A glutamate juts from a helix of 4-oxalocrotonate tautomerase from Alteromonadales, its negative charge set among leucines. That helix, a neighbouring one and a short loop form the site for this nanobody.

Target sequence: MPIQVIMSEGLVSKRSAQVLHQQLGQIFLDNHEISDNRFMLPNIVGEVVFVDRELTFSGLAVSPLVIVELRVPAFTFATEVQKKRFISEATELVLSHTHGKLSKESIWVNAVYTVDGMWGIAGQAYTNAQLQQAIVNAE

Starting nanobody: QVQLQESGGGLVQAGGSLRLSCAASGNVDIDDAWGWYRQAPGKEREFVAAILSSGRTFYADSVKGRFTISRDNAKNTVYLQMNSLKPEDTAVYYCASNYGKYWGQGTQVTVSS

A model of the two together, with the target as the first chain:
């Protein structure tokens, strides 16, 4: 499940960005009650992308920005509680690493559902149902 | 305005313990997240610990297992329990509310070898 963090350069160090990405993966797993799942843990993947601070925008102007984007199966974030808790905790994590250099208004947290049957993992295609069953079987 | 006051700093021998307190006053939203940060001379301020609005806690790798952040909402106070202190923990410790909108003035922690 790719977790991408896109951010203006200079908001955090590389070390803080590594910690932030790990923490985002951990709150996703905890929020879905699969923190030690043998299938899902190795499938938390992603990257941090630093963008030149003159090339991030808000309100049609150059501005500091953080976007957290997850590509997830349609069975995740199934409840309003899961959605609200993840968005709130992810936003607070970004704020804690940026130390007042960024306001909440400059933080975006989005989940994108991938087309069913298009989960390509290690050369194998998975449906959403097959992924869900693999998670359940690895409890 | 929110005012933050740290206390509990001082001189301690390596291996010792200290408990820092951060009392908030004014128009504070106690359900906000809180953080502890530290700054050694000639270094940048670094993250130490956070407690999120959910109650979830996070720690820097260098202090994980030795430090514990907690809060007492009835007292508008956040704590940092620091155990197994090392000379490398020597710094001015700051608490922050609302993710750096409000900062305390800091408390000195000095760990002698």
């Amino acid at each position: 499940m790719p977790i991408q963090v896109i951010m203006s350069e200079g908001l955090v160090s590389k070390r803080s960005a590594q910690v932030l990405h790990q923490q985002l993966g951990q709150i996703f797993l905890d929020n879905h009650e699969i923190s030690d799942n043998r299938f899902m843990l190795p499938n938390i993947v992603g990257e941090v992308v630093f963008v030149d601070r003159e090339l991030t925008f808000s309100g049609l102007a150059v501005s500091p920005l953080v976007i957290v984007e997850l590509r997830v199966p349609a069975f995740t974030f199934a409840t309003e509680v899961q959605k609200k808790r993840f968005i709130s905790e992810a936003t607070e994590l970004v704020l804690s690493h940026t130390h007042g250099k960024l306001s909440k208004e400059s933080i975006w947290v989005n989940a994108v559902y991938t087309v069913d049957g298009m989960w390509g993992i290690a050369g194998q295609a998975y449906t959403n149902a097959q992924l869900q069953q693999a998670i359940v079987n690895a409890e | 305005q929110v005012q933050l006051q740290e206390s509990g700093g001082g001189l301690v021998q390596a291996g010792g313990s200290l408990r820092l307190s951060c009392a908030a006053s004014g128009n504070v939203d106690i359900d906000d997240a809180w953080g502890w940060y530290r700054q050694a001379p000639g270094k940048e301020r670094e993250f130490v610990a956070a407690i999120l609005s959910s109650g979830r806690t996070f720690y820097a790798d260098s202090v994980k297992g030795r430090f514990t952040i907690s809060r007492d909402n009835a007292k508008n106070t956040v704590y940092l329990q620091m155990n197994s202190l090392k000379p490398e923990d020597t710094a001015v410790y700051y608490c922050a509310s609302n993710y750096g909108k409000y900062w305390g003035q800091g408390t000195q922690v000095t760990v002698s070898s």

Every structure and change in binding here is a prediction, not a measurement. Numbering runs sequentially along each chain rather than following an antibody scheme, and all mutations are in the nanobody.

Initially, the nanobody's CDR2 loop meets that glutamate, target Glu92, along with Glu89 and Asp30, while CDR3 lies against target Leu95 and Ser96. Each design modifies the current lead, the best so far.

## Design 1

What happens on changing alanine 33 to leucine in CDR1 and serine 53 to threonine in CDR2?

Result: Computed binding goes up sharply, making this the current lead. Ala33 only grazed target Glu92, whereas leucine rests against it and Leu95. Thr53 keeps serine's hydrogen bonds to target Glu92 and adds close packing. Framework residues Phe47 and Trp103 also gain contacts. Both mutations plausibly fill space, though their effects cannot be separated.

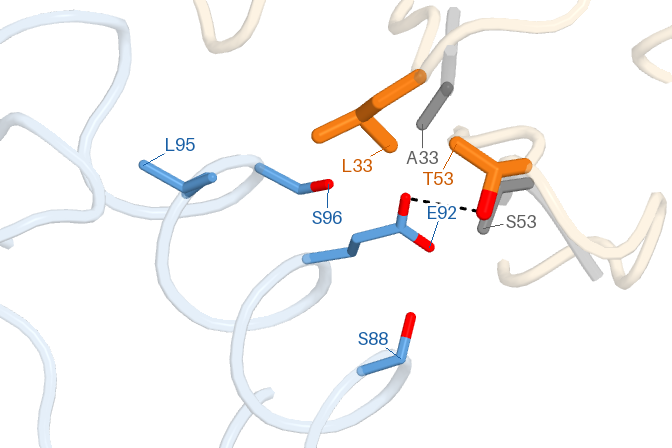
Leu33 and Thr53 near target Glu92 and Leu95, with old side chains gray, new ones orange and target residues blue. Dashes in these pictures mark polar contacts in a single prediction; a bond that most other predictions lack is treated as absent in the text.

## Design 2

How about threonine 53 to serine and serine 54 to arginine?

Result: Computed binding goes down steeply, and the complex cannot be placed reliably. Ser54 had hydrogen-bonded to target Glu89. Since the starting design accommodates Ser53, arginine's bulk is a reasonable suspect, despite its complementary charge.

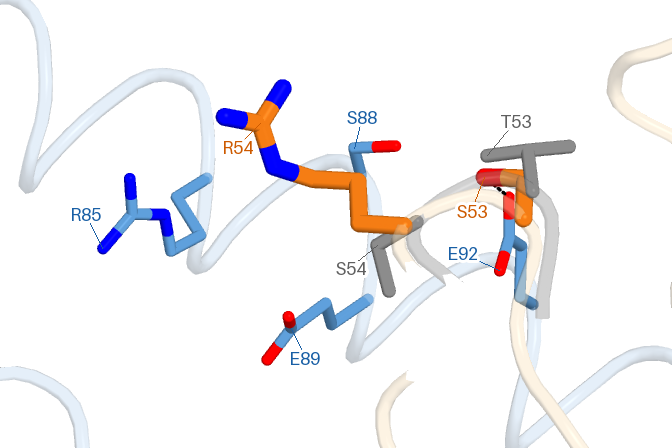
Ser53 and Arg54 beside target Glu89 and Glu92.

## Design 3

What comes of leucine 33 to tyrosine, phenylalanine 58 to methionine and tyrosine 99 to phenylalanine?

Result: Computed binding goes down. Tyr33 trades target Glu92 and Leu95 for Ser96. Met58 keeps target Gln23 and Ile27 but loses Leu93, and in CDR3, Phe99 keeps target Leu95 while exchanging Lys104 for Glu92. Thr53 also loses its packing, suggesting a looser fit despite new contacts elsewhere.

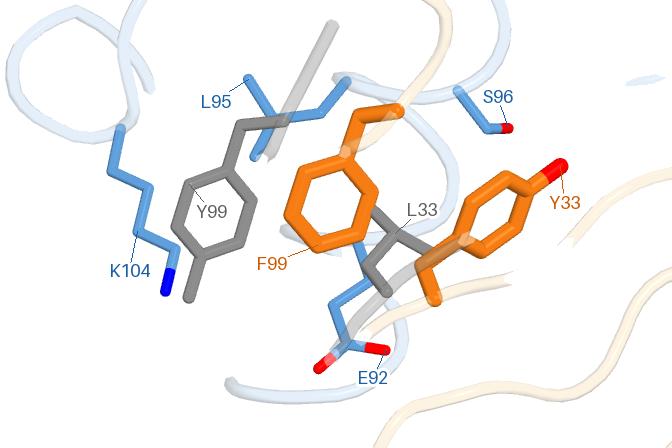
Tyr33 and Phe99 with target Glu92, Leu95, Ser96 and Lys104.

## Design 4

And leucine 33 to tyrosine, arginine 56 to tyrosine and glycine 100 to proline?

Result: There is a large drop in computed binding, with no dependable structure. Tyrosine cannot reproduce Arg56's salt bridges to target Asp30 and Glu89. Losing Leu33's fit or stiffening CDR3 with proline could also contribute.

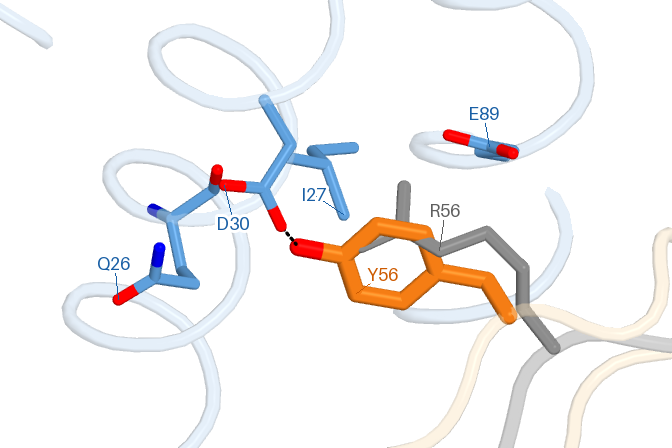
Arginine 56 to tyrosine, near target Asp30 and Glu89.

## Design 5

What do leucine 33 to asparagine and threonine 53 to asparagine do?

Result: Computed binding goes far down, and the binding position becomes uncertain. A polar amide probably substitutes poorly for leucine against target Leu95. Asn53 can form hydrogen bonds, but perhaps not with the geometry threonine offers target Glu92.

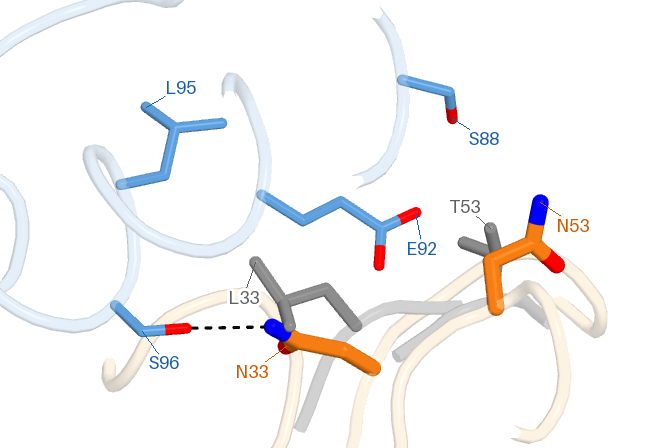
Asn33 and Asn53 near target Glu92 and Leu95.

## Design 6

How do serine 54 to glycine and phenylalanine 58 to leucine fare?

Result: Computed binding falls heavily, leaving no trustworthy arrangement. Glycine lacks the hydroxyl Ser54 offers target Glu89. Leucine remains hydrophobic, but may not span target Gln23, Ile27 and Leu93 as the ring does.

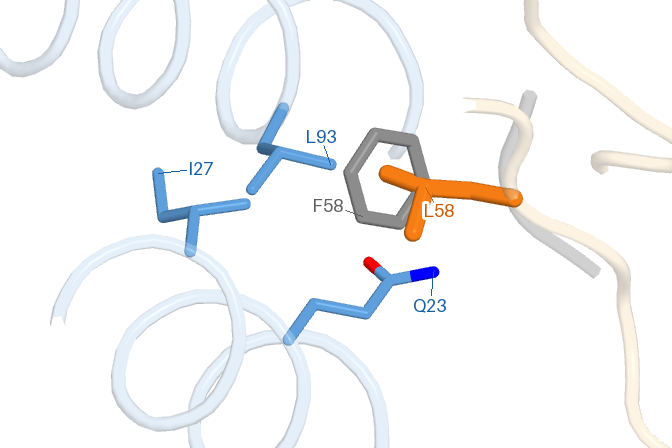
Phenylalanine 58 to leucine, by target Gln23, Ile27 and Leu93.

## Design 7

What about threonine 53 to histidine, phenylalanine 58 to threonine and tyrosine 99 to phenylalanine?

Result: Down goes computed binding, by a wide margin, with no reliable placement. Histidine may crowd target Glu92, and threonine offers much less hydrophobic surface than Phe58. Position 99, previously against target Leu95 and Lys104, loses only a hydroxyl.

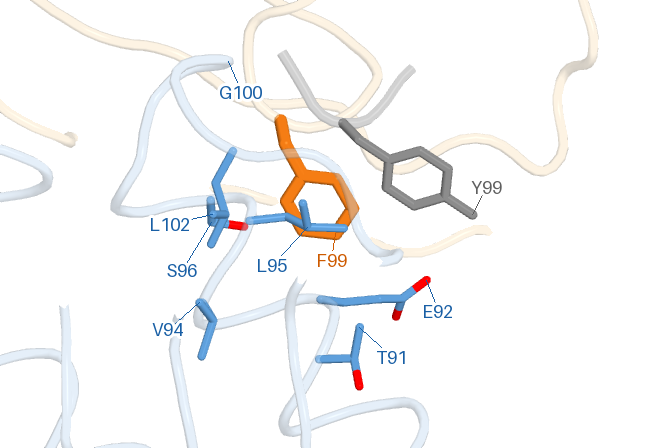
Tyrosine 99 to phenylalanine, overlaid on the earlier pose near target Glu92 and Leu95.

## Design 8

What follows from valine 28 to isoleucine, tyrosine 99 to aspartate and glycine 100 to methionine?

Result: Computed binding goes up, and this becomes the current lead. Asp99 still touches target Leu95 and turns a packing contact with Lys104 into a salt bridge. Met100 lies against target Ser96 and His99, where glycine hardly reached the surface. Position 28 makes no steady contact either way, so the CDR3 pair is the likelier explanation.

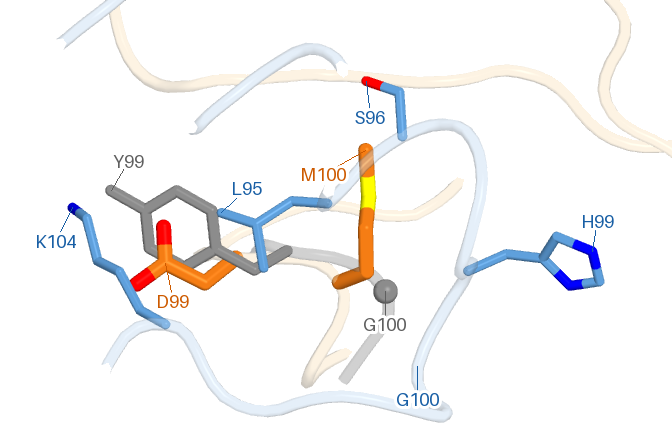
Asp99 and Met100 with target Leu95, Ser96, His99 and Lys104.

## Design 9

What if we combine leucine 33 to arginine, serine 54 to methionine and phenylalanine 58 to tyrosine?

Result: Computed binding goes down markedly, and no convincing complex emerges. Arginine could pair with target Glu92, but brings charge to a spot beside Leu95. Met54 lacks serine's hydroxyl, while Tyr58 adds one near a largely hydrophobic patch. Any could be responsible.

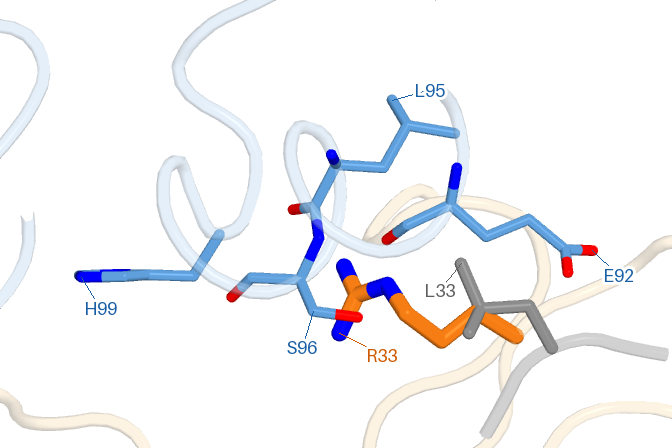
Leucine 33 to arginine, overlaid on the earlier pose by target Glu92 and Leu95.

## Design 10

How does the nanobody respond to aspartate 99 to tyrosine and methionine 100 to leucine?

Result: The loss in computed binding is large. Tyr99 touches target Glu92, Leu95 and Lys104 but forfeits the salt bridge. Leu100 contacts target Leu95 instead of Ser96 and His99. New polar contacts from framework residues Glu44 and Arg45 apparently do not compensate.

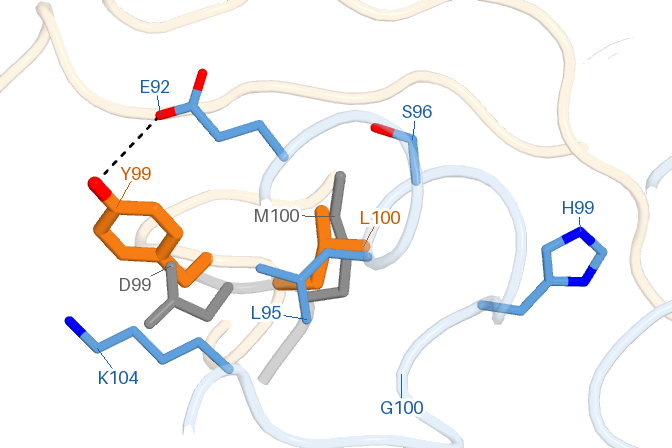
Tyr99 and Leu100 among target Leu95, Ser96, His99 and Lys104.

## Design 11

What is the effect of aspartate 29 to asparagine, isoleucine 30 to methionine and glycine 55 to aspartate?

Result: Computed binding goes up, so this is now the current lead. None of these CDR1 and CDR2 positions touches the target steadily, before or after, and the contacts do not explain the gain.

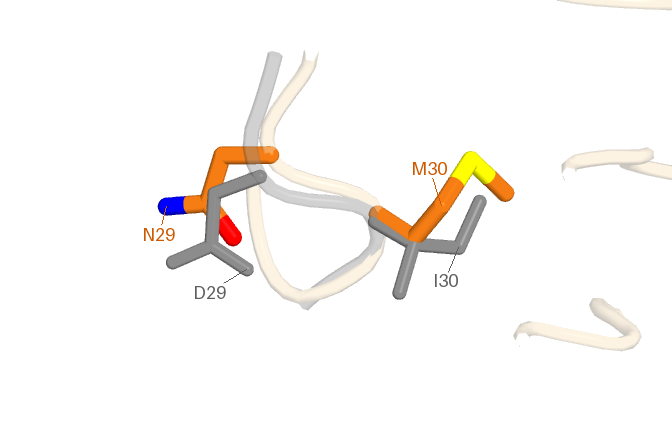
Asn29 and Met30, with no target residue close enough to draw.

## Design 12

How about threonine 53 to aspartate, phenylalanine 58 to tyrosine and tyrosine 59 to phenylalanine?

Result: Computed binding goes down a long way, with the pose left in doubt. Asp53 puts a negative charge where threonine bonded to target Glu92, making repulsion plausible. The aromatic swaps add a hydroxyl at 58 and remove one at 59, whose bond to target Gln23 used its backbone.

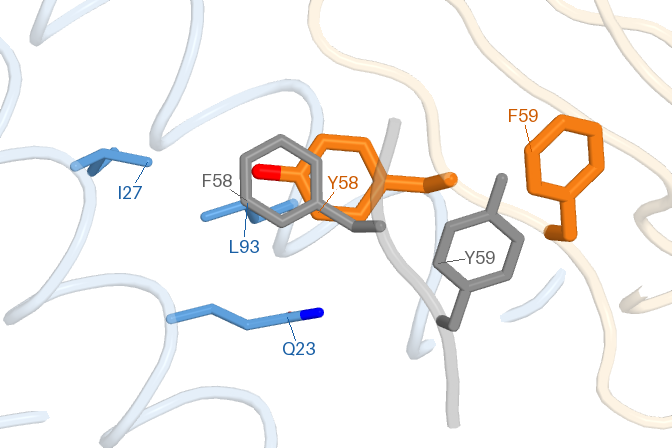
Tyr58 and Phe59 near target Gln23, Ile27 and Leu93.

## Design 13

What happens with threonine 53 to valine, serine 54 to asparagine and tyrosine 59 to tryptophan?

Result: Computed binding drops substantially. Asn54 still hydrogen-bonds to target Glu89, and Trp59 keeps the backbone bond to target Gln23. Val53 retains packing and its backbone bond with target Glu92 but loses the side-chain hydrogen bond. That suggests threonine's hydroxyl matters beyond its shape, although the mutation is not isolated.

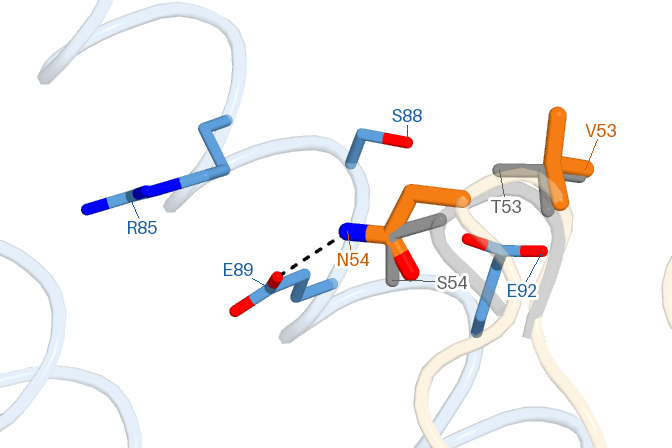
Val53 and Asn54 beside target Glu89 and Glu92.

## Design 14

And threonine 53 to isoleucine, arginine 56 to glycine and aspartate 99 to glycine?

Result: Computed binding goes down drastically, and the model settles on no clear position. The side chains that bonded to target Glu92, Asp30, Glu89 and Lys104 disappear together, probably removing much of the polar anchoring.

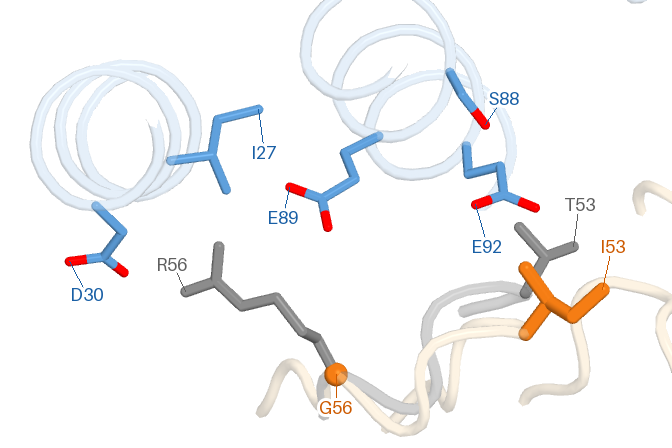
Ile53 and Gly56, overlaid on the earlier pose near target Asp30, Glu89 and Glu92.

## Design 15

What do arginine 56 to methionine, phenylalanine 58 to methionine and tyrosine 59 to lysine bring?

Result: Computed binding is far lower, and the structure is unreliable. Met56 has length but no charge for target Asp30 and Glu89, and Met58 lacks the flat ring that covered target Leu93. Lys59's part is unclear.

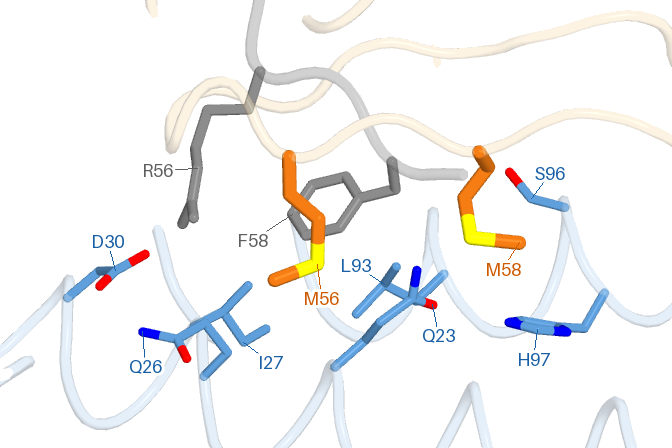
Met56 and Met58 near target Ile27, Asp30 and Leu93.

## Design 16

How do phenylalanine 58 to asparagine, aspartate 99 to tyrosine and methionine 100 to leucine work together?

Result: They send computed binding sharply down. Asn58 keeps only target Leu93, and neighbouring Tyr59 loses its bond to target Gln23. Tyr99 again gives up the salt bridge, while Leu100 leaves target His99 and just brushes Leu95 and Gly100. The CDR3 pair already fared poorly in design 10, so Asn58's share is uncertain.

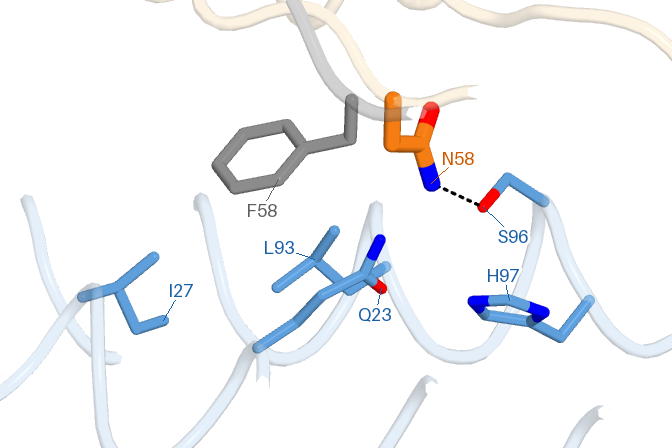
Phenylalanine 58 to asparagine, by target Gln23, Ile27 and Leu93.

## Design 17

What comes of leucine 33 to valine, serine 54 to tyrosine and phenylalanine 58 to leucine?

Result: Computed binding goes down greatly, without a credible docking position. The smaller Val33 and Leu58 may fall short of target Leu95 and Ile27 respectively, while Tyr54 may crowd target Glu89.

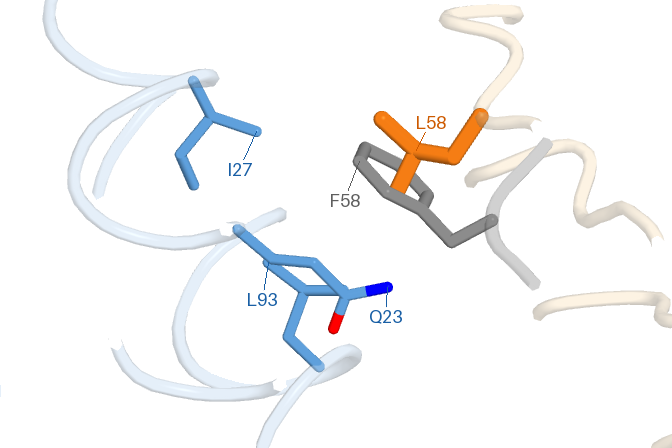
Phenylalanine 58 to leucine, facing target Gln23, Ile27 and Leu93.

## What the target wants

The best overall is design 11, which also carries the mutations of designs 1 and 8. Its computed binding is far above the start's, and its interface is predicted with confidence.

Final nanobody: QVQLQESGGGLVQAGGSLRLSCAASGNINMDDLWGWYRQAPGKEREFVAAILTSDRTFYADSVKGRFTISRDNAKNTVYLQMNSLKPEDTAVYYCASNDMKYWGQGTQVTVSS

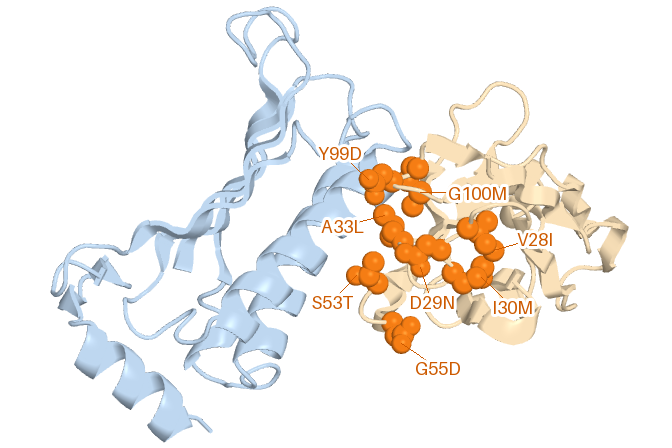
The final complex, with the target pale blue, the nanobody pale orange and changed side chains as orange spheres.

The predictions favor a CDR2 matched to the target's acidic residues: small hydroxyl side chains, Thr53 and Ser54, for Glu92 and Glu89, and positive Arg56 for Asp30 and Glu89. Hydrophobic cover comes from Phe58 over target Ile27 and Leu93, and Leu33 against target Leu95. In CDR3, they favor negative Asp99 opposite target Lys104 and flexible Met100 against target His99, which framework residues Tyr37, Arg45 and Trp103 also contact.

Because mutations always came in groups, these preferences are inferences. The predictions argue against losing the hydroxyl or adding acid at 53, bulk at 54, neutralizing 56, replacing Leu33 or Phe58, and exchanging the CDR3 pair for tyrosine and leucine.